Researcher: The target is a bacterial co-chaperone DjlA N-terminal domain-containing protein: MLDVLDREDRLQLMRFVCSFAWADLEVSDNERDFIVKMVDRLELDDSERAQVAEWLEVPPRADEVDPTDIPREHRELFLDAARAMILSDGDIDEVEAENLILFDQLLR

The starting design is a 94-residue minibinder: SAEDEAERKLERLIELIRRLVEGDDEAIEEAQEMLDEVLDDDVLEKMGYEFASVKFFAIGLEQNGGKFSQEFLEIFLERAEDFLEAFREWRAAQ

Structure prediction before any mutation:
């Protein structure tokens, strides 16, 4: 389904999305469910699924997540994934919305 | 043609998203059904990267049982309209 992303890019996407979900120091049930559905649609293997499960319990370390390391051709796609996750909940979290704006500006 | 049918599905989905943006909650079930048809369309899958953005918003639409922010719906509409334009350009280049 997301054939434009190779395996390494898919795991990088999930690291980014998980770190973003943790922006307010907790992952909501809606965000957790979204991430689980992404894991299924990206067809991650068992070791990759285990890595995402760990990130849902303990956030990716700050030094492991540098948004400028995201390949330029994938930056809008990564932002769209974060947008879709945050905005799909009827109750918008202001911290996450502000962080989304900051990342959009930084990645321009 | 298969390309005509794919374009009609996408146009219908966009119309349904517009109704959701305007507050017509009765459109939600048909929008979800049309989204499934769009996501399963082999011609639209040829678009690769542009289609991927629509897929992320599809995950959000699927899970949230009619509780959507206005901003979610407006961004989803924008991405779907961008995708339709890209698909029409791709068809014209054939």
């Amino acid at each position: 389904m997301l054939d434009v992303l190779d395996r390494e890019d898919r795991l990088q996407l999930m690291r980014f999305v998980c770190s973003f979900a943790w922006a307010d120091l907790e992952v909501s049930d809606n965000e957790r469910d979204f991430i689980v559905k992404m894991v299924d649609r990206l067809e991650l293997d068992d070791s990759e699924r285990a890595q995402v499960a760990e990130w849902l319990e303990v956030p990716p370390r700050a030094d492991e997540v540098d948004p400028t390391d995201i390949p330029r051709e994938h930056r809008e796609l990564f932002l769209d994934a974060a947008r879709a996750m945050i905005l799909s909940d009827g109750d918008i979290d202001e911290v996450e919305a502000e962080n989304l704006i900051l990342f959009d500006q930084l990645l321009r | 043609s298969a390309e005509d049918e794919a374009e009609r599905k996408l146009e219908r989905l966009i119309e349904l998203i517009r109704r959701l943006v305007e507050g017509d909650d009765e459109a939600i079930e048909e929008a979800q059904e049309m989204l499934d048809e769009v996501l399963d369309d082999d011609v639209l899958e040829k678009m690769g990267y542009e289609f991927a953005s629509v897929k992320f918003f599809a995950i959000g639409l699927e899970q949230n049982g009619g509780k959507f922010s206005q901003e979610f719906l407006e961004i989803f509409l924008e991405r779907a309209e961008d995708f339709l334009e890209a698909f029409r350009e791709w068809r014209a280049a054939q």

Where do they meet?

Modeller: The binder's fourth and fifth helices and their connecting loop cover a largely helical site. There the target offers nonpolar residues, including F34, M38, L77, A84 and L87, alongside charged K37, R41, E76, D80 and R83. All structures and binding effects here come from computation, not measurement. Each variant is compared with the reference, the best design so far.

Researcher: Binder loop residue S69 hydrogen-bonds to the backbone of target L87. Does S69→G leave the target bound more firmly?

Modeller: No, far less firmly in the prediction, and the variant cannot be placed reliably. Glycine removes the hydroxyl and adds flexibility, which may unsettle the loop.

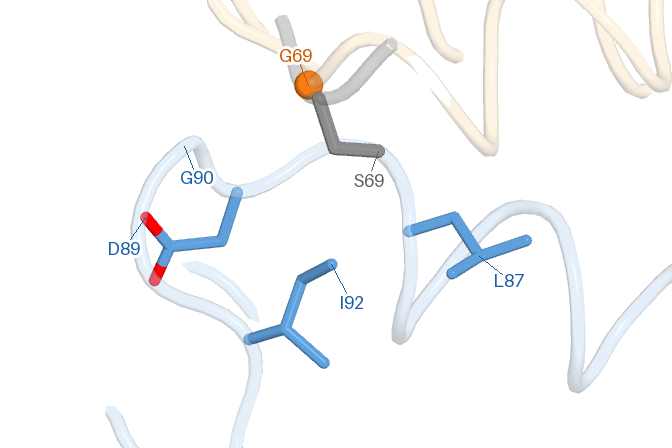
S69→G laid onto the earlier pose, with the old residue gray, the new one orange and target L87, D89, G90 and I92 blue. These views use one predicted model apiece and draw its polar contacts as dashes; the text goes by what most predictions agree on, which may be fewer bonds.

Researcher: On binder helix 4, Y49 touches target V4, E73, H74 and L77, hydrogen-bonding to the E73 and L77 backbones. Would Y49→N lose grip?

Modeller: No, its modelled grip tightens, and it becomes the reference. Asparagine keeps only the contact with target V4, and binder F56 leaves target D80. These contacts don't explain the gain.

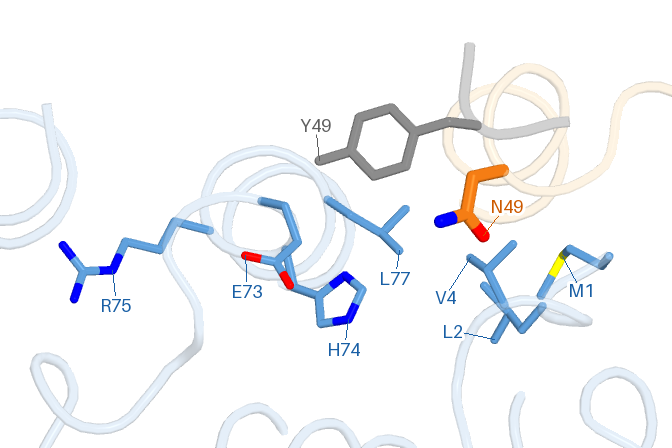
Y49→N near target V4, E73, H74 and L77.

Researcher: On binder helix 5, R79 forms salt bridges with target E76 and D80, near the like-charged R83. Does R79→K improve binding, or is it a liability?

Modeller: Neither; it's predicted to be neutral, so arginine stays. Lysine makes the same bridges, suggesting that either positive side chain serves.

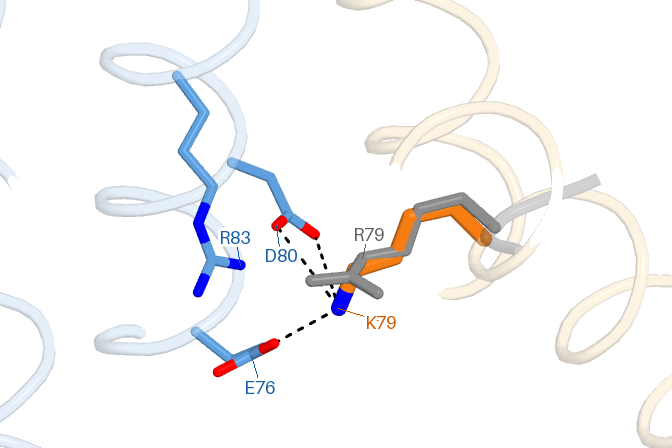
R79→K beside target E76, D80 and R83.

Researcher: On that helix, I75 only grazes target R83 and L87. Does I75→Y hold the target more firmly?

Modeller: No, about as firmly, by the prediction. The ring rests against both residues, while binder N49 loses target V4. Extra contact here apparently adds little, and isoleucine stays.

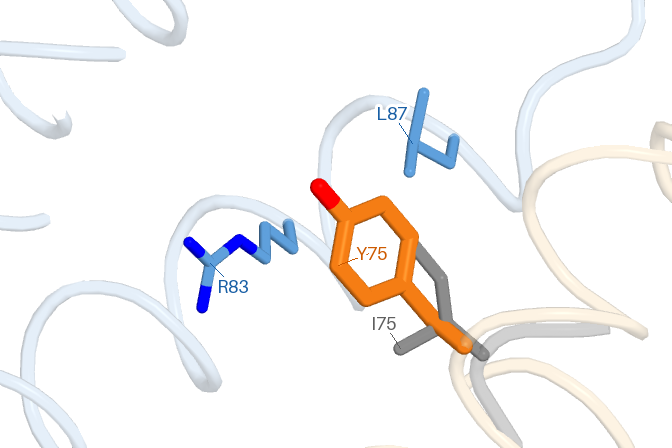
I75→Y with target R83 and L87.

Researcher: Binder S53, on helix 4, sits against target D80 and hydrogen-bonds to it. Would S53→N loosen the grip?

Modeller: Yes, the predicted grip loosens greatly. The binder shifts, leaving asparagine just brushing target L87, G90 and I92, and binder A52 loses target L77. The spot beside D80 probably fits a small hydroxyl better than a bulkier amide.

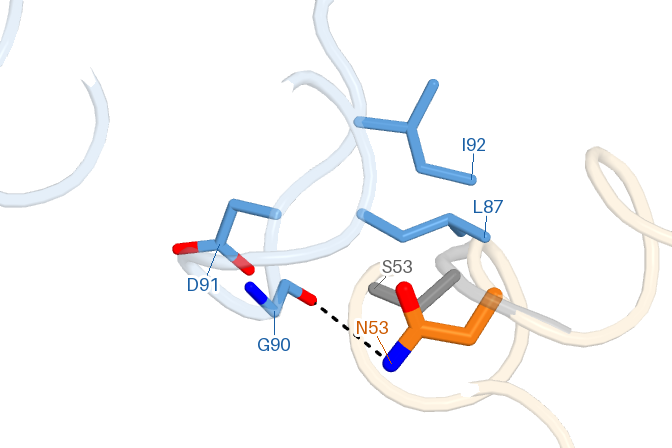
S53→N near target L87, G90 and I92, with the old binder laid onto the new pose.

Researcher: Binder F57, a turn further along, lies against target D80 and A84. Is F57→I a help or a liability?

Modeller: It's a large predicted liability. Isoleucine hardly reaches either residue, and binder S69 loses its bond to target L87, although binder F56 gains target L42. A short, branched chain likely cannot cover what the flat ring does.

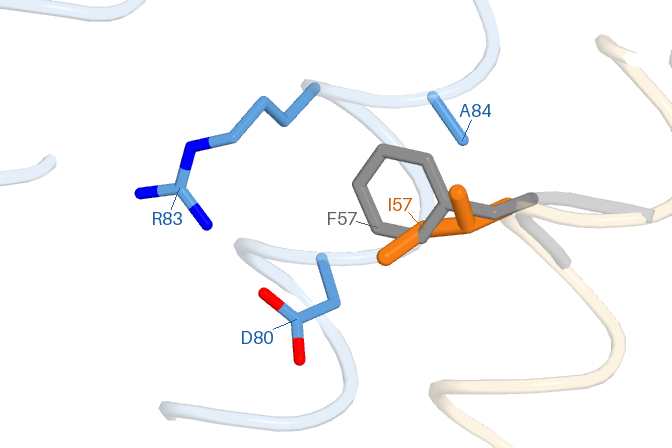
F57→I facing target D80, R83 and A84.

Researcher: Binder F72, on helix 5, covers target A84, L87 and S88. I'm curious whether F72→V binds more firmly than the reference.

Modeller: No, far less firmly, as modelled. Valine reaches only L87 and the binder shifts, with its Q63, S69 and E71 all losing contacts. The ring may help seat the neighbouring loop.

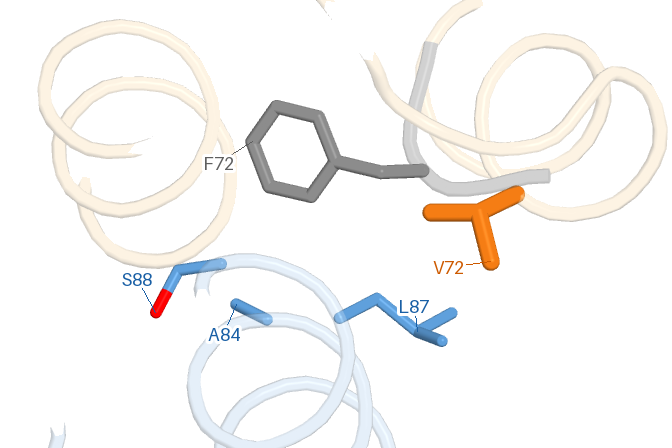
F72→V beside target A84, L87 and S88.

Researcher: In the binder's loop, Q63 touches target D33, F34 and K37. Would Q63→N lose grip?

Modeller: No, its computed grip stays about the same. Asparagine still touches D33 and hydrogen-bonds to target N30 and K37, perhaps offsetting the lost packing. The reference keeps glutamine.

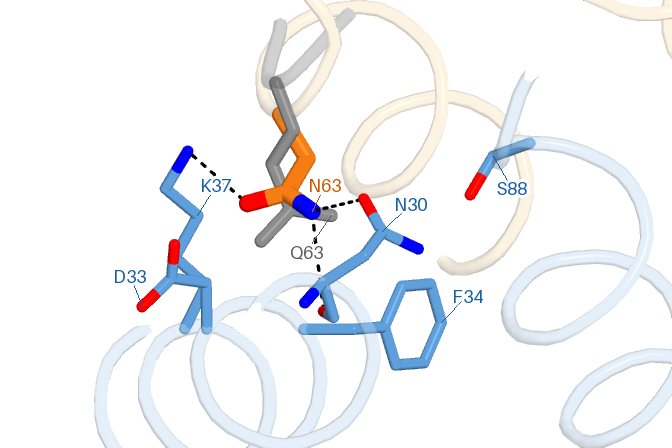
Q63→N among target N30, D33, F34 and K37.

Researcher: Returning to binder R79 and its bridges to target E76 and D80, does R79→Y help or hurt?

Modeller: It hurts predicted binding. Tyrosine touches target D80 and hydrogen-bonds to it and R83, while contacts rearrange at binder F56, F57 and E62. Neutral hydrogen bonds seem a poor substitute for the salt bridges.

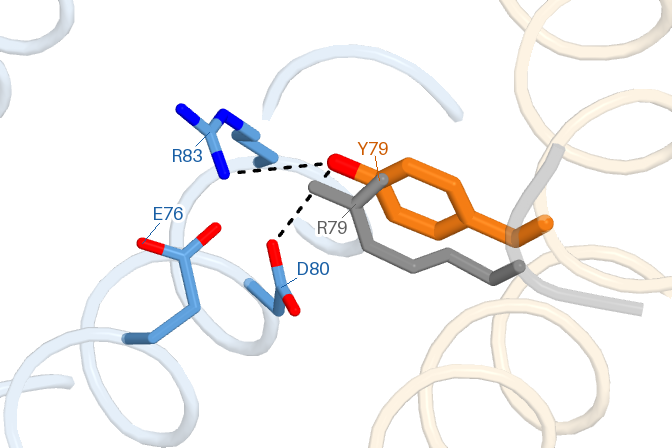
R79→Y with target E76, D80 and R83.

Researcher: Does R79→P, replacing the same bridging arginine, give a firmer hold?

Modeller: No, a weaker hold is expected. Proline only skims target D80, and binder S69 and E71 lose target L87, despite some new contacts elsewhere. The missing charge is again a likely cause, and proline may also strain the helix.

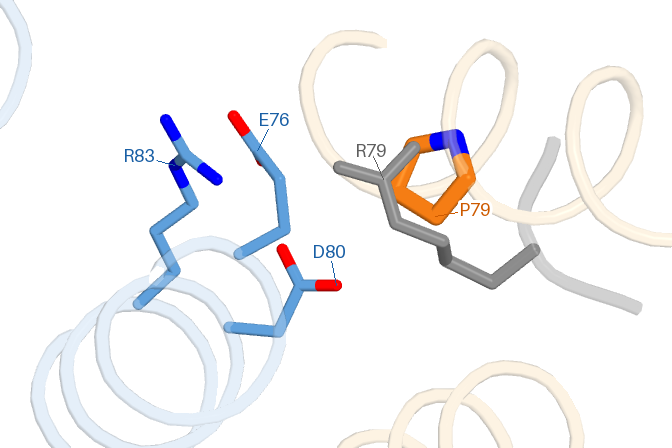
R79→P near target E76, D80 and R83.

Researcher: Would F72→Q, replacing the binder's ring over target A84, L87 and S88, cost grip?

Modeller: Yes, a great deal in the prediction. Glutamine touches L87 and bonds to its backbone but leaves A84 and S88, and binder S69 loses its own bond to L87. A polar amide apparently cannot replace broad nonpolar contact.

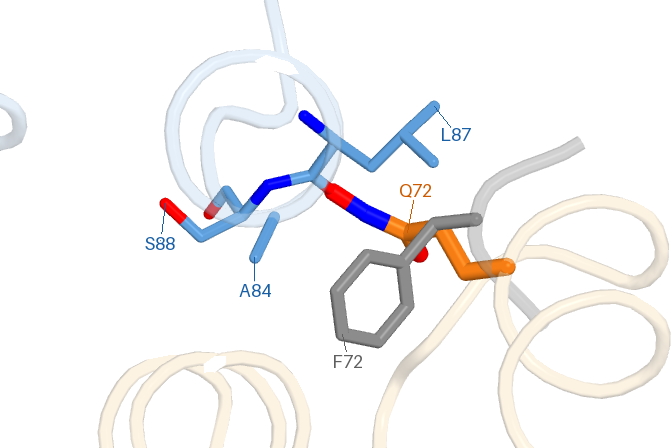
F72→Q facing target A84, L87 and S88.

Researcher: F72→M puts a nonpolar chain in place of that same ring. Is it an improvement or a liability?

Modeller: A predicted liability, though milder than valine or glutamine. Methionine keeps target L87 and S88 but misses A84, so it probably fills only part of the ring's space.

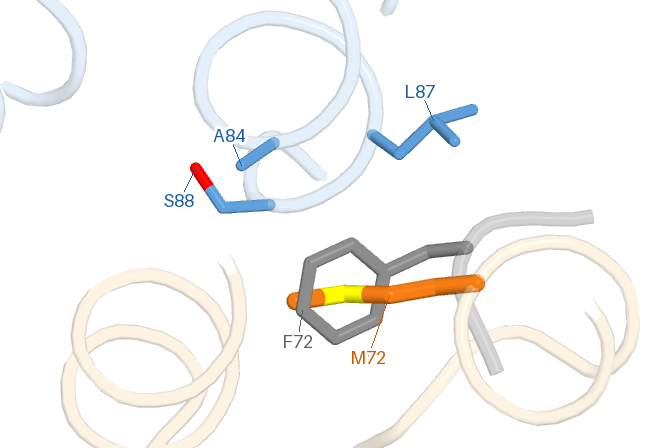
F72→M with target A84, L87 and S88.

Researcher: F57→Y adds a hydroxyl to the binder's ring against target D80 and A84. Is the target held more firmly?

Modeller: No, about as firmly in the model, so phenylalanine stays. Tyrosine keeps both contacts and adds a hydrogen bond to D80. Taken with isoleucine, this suggests that the ring is what counts.

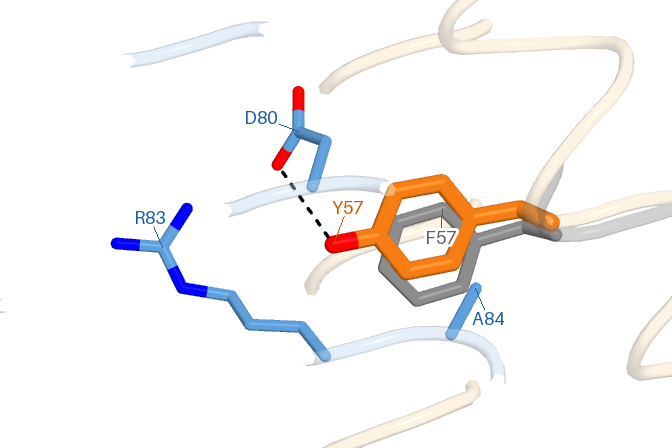
F57→Y beside target D80, R83 and A84.

Researcher: If F72→S removed the binder's ring from target A84, L87 and S88, would the grip loosen?

Modeller: Yes, it's predicted to loosen sharply. Serine touches only target L87, which binder S69 and E71 both release. It is probably too small and polar for this patch.

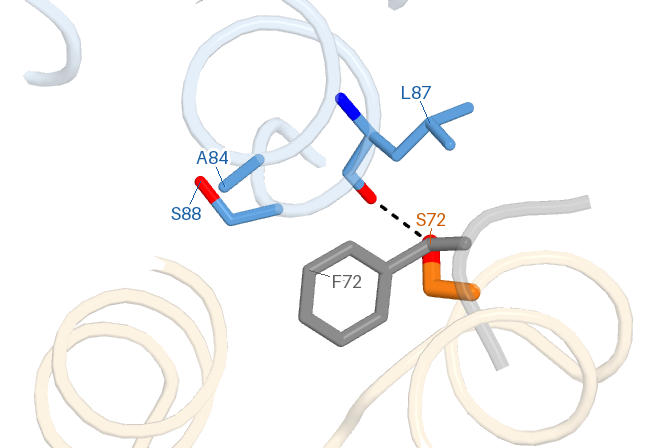
F72→S near target A84, L87 and S88.

Researcher: Binder K55, on helix 4, touches target M1. Does K55→E improve binding or impair it?

Modeller: It improves predicted binding, making Y49→N/K55→E the reference. Glutamate keeps M1 and settles against target R41, forming a salt bridge. Among other adjustments, binder Q63 hydrogen-bonds to target K37, and binder K67 makes a backbone bond with target G90. Complementing R41's positive charge is the likeliest reason.

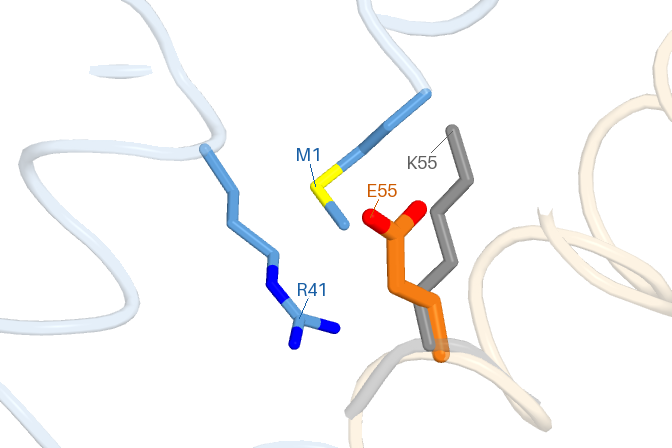
K55→E with target M1 and R41.

Researcher: With binder E55 now touching target M1 and bridging to R41, does E55→R bind more firmly?

Modeller: No, far less firmly, as computed. Arginine scarcely meets target R41, and binder Q63 and S69 lose contacts. Like charges presumably repel here, which also fits lysine faring worse than glutamate.

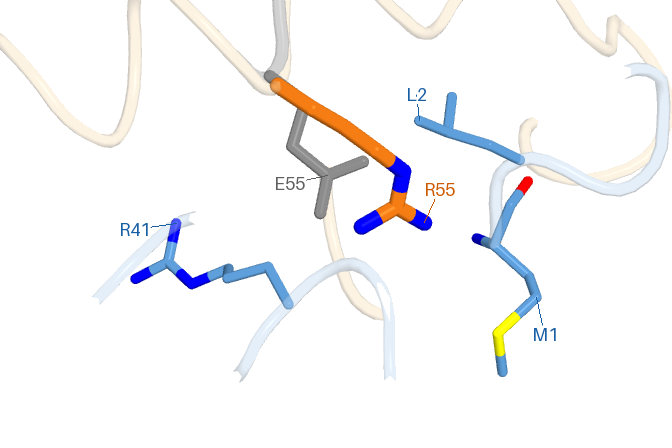
E55→R near target M1, L2 and R41.

Researcher: Binder R79 still bridges to target E76 and D80. Would R79→K lose grip relative to this reference?

Modeller: No, the expected grip is again about the same, and arginine stays. Both bridges persist, probably because the charge does. In the loop, binder N64 gains a bond to target S88 as binder K67 loses its bond to target G90.

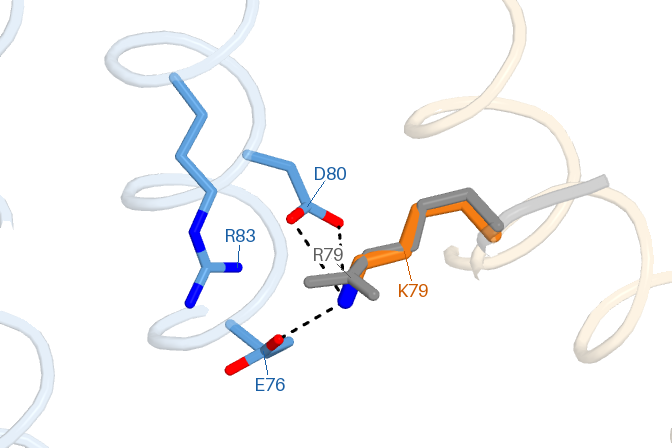
R79→K facing target E76, D80 and R83.

Researcher: Binder E71, on helix 5, leans on target L87. Is E71→L a benefit or a liability?

Modeller: Neither; the prediction is neutral, so glutamate stays. Leucine also touches L87, suggesting that this contact depends little on charge.

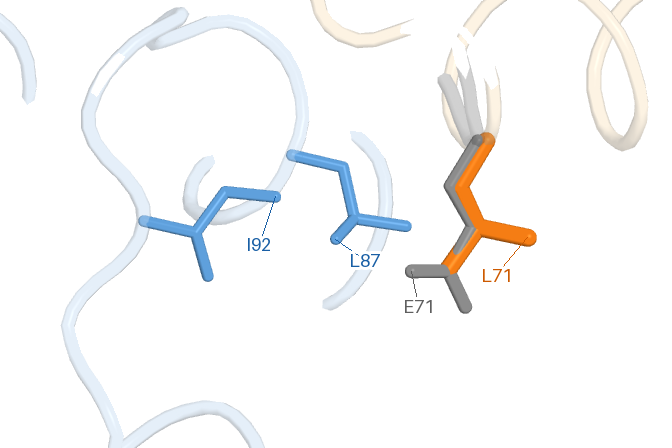
E71→L beside target L87 and I92.

Researcher: Which design comes out best overall?

Modeller: Y49→N/K55→E, which has a confidently modelled interface and is predicted to bind far better than the start: SAEDEAERKLERLIELIRRLVEGDDEAIEEAQEMLDEVLDDDVLEKMGNEFASVEFFAIGLEQNGGKFSQEFLEIFLERAEDFLEAFREWRAAQ

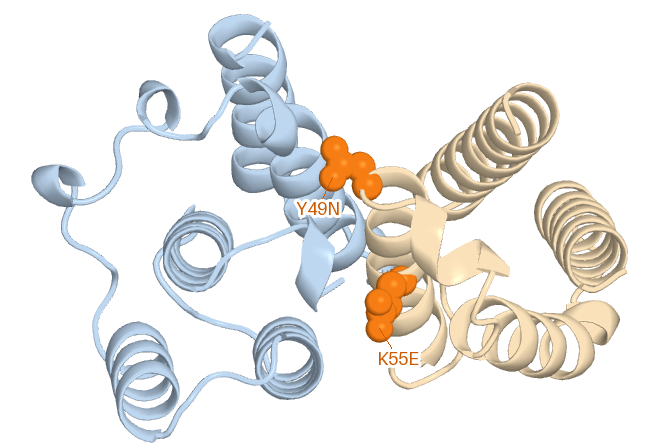
The final complex, with the target pale blue, the binder pale orange and the Y49→N/K55→E side chains as orange spheres.

Researcher: What does this target want from a binder?

Modeller: The predictions favor aromatic rings around target A84: phenylalanine or tyrosine at binder 57, and phenylalanine at 72. They favor serine at binder 53 and 69, bonding to target D80 and the L87 backbone respectively. They also favor complementary charges, with glutamate at binder 55 facing target R41, and arginine or lysine at binder 79 facing target E76 and D80. Asparagine is preferred to tyrosine at binder 49, for unclear reasons.

Binder F56 and I59 cover the nonpolar patch around target M38, and binder E62 bridges to target K37 and R41, though no variant tests them. Binder positions 63, 71 and 75 tolerate the changes tried. On the binder, the predictions argue against smaller nonaromatic residues at 57 or 72, asparagine at 53, glycine at 69, a positive charge at 55 and an uncharged residue at 79.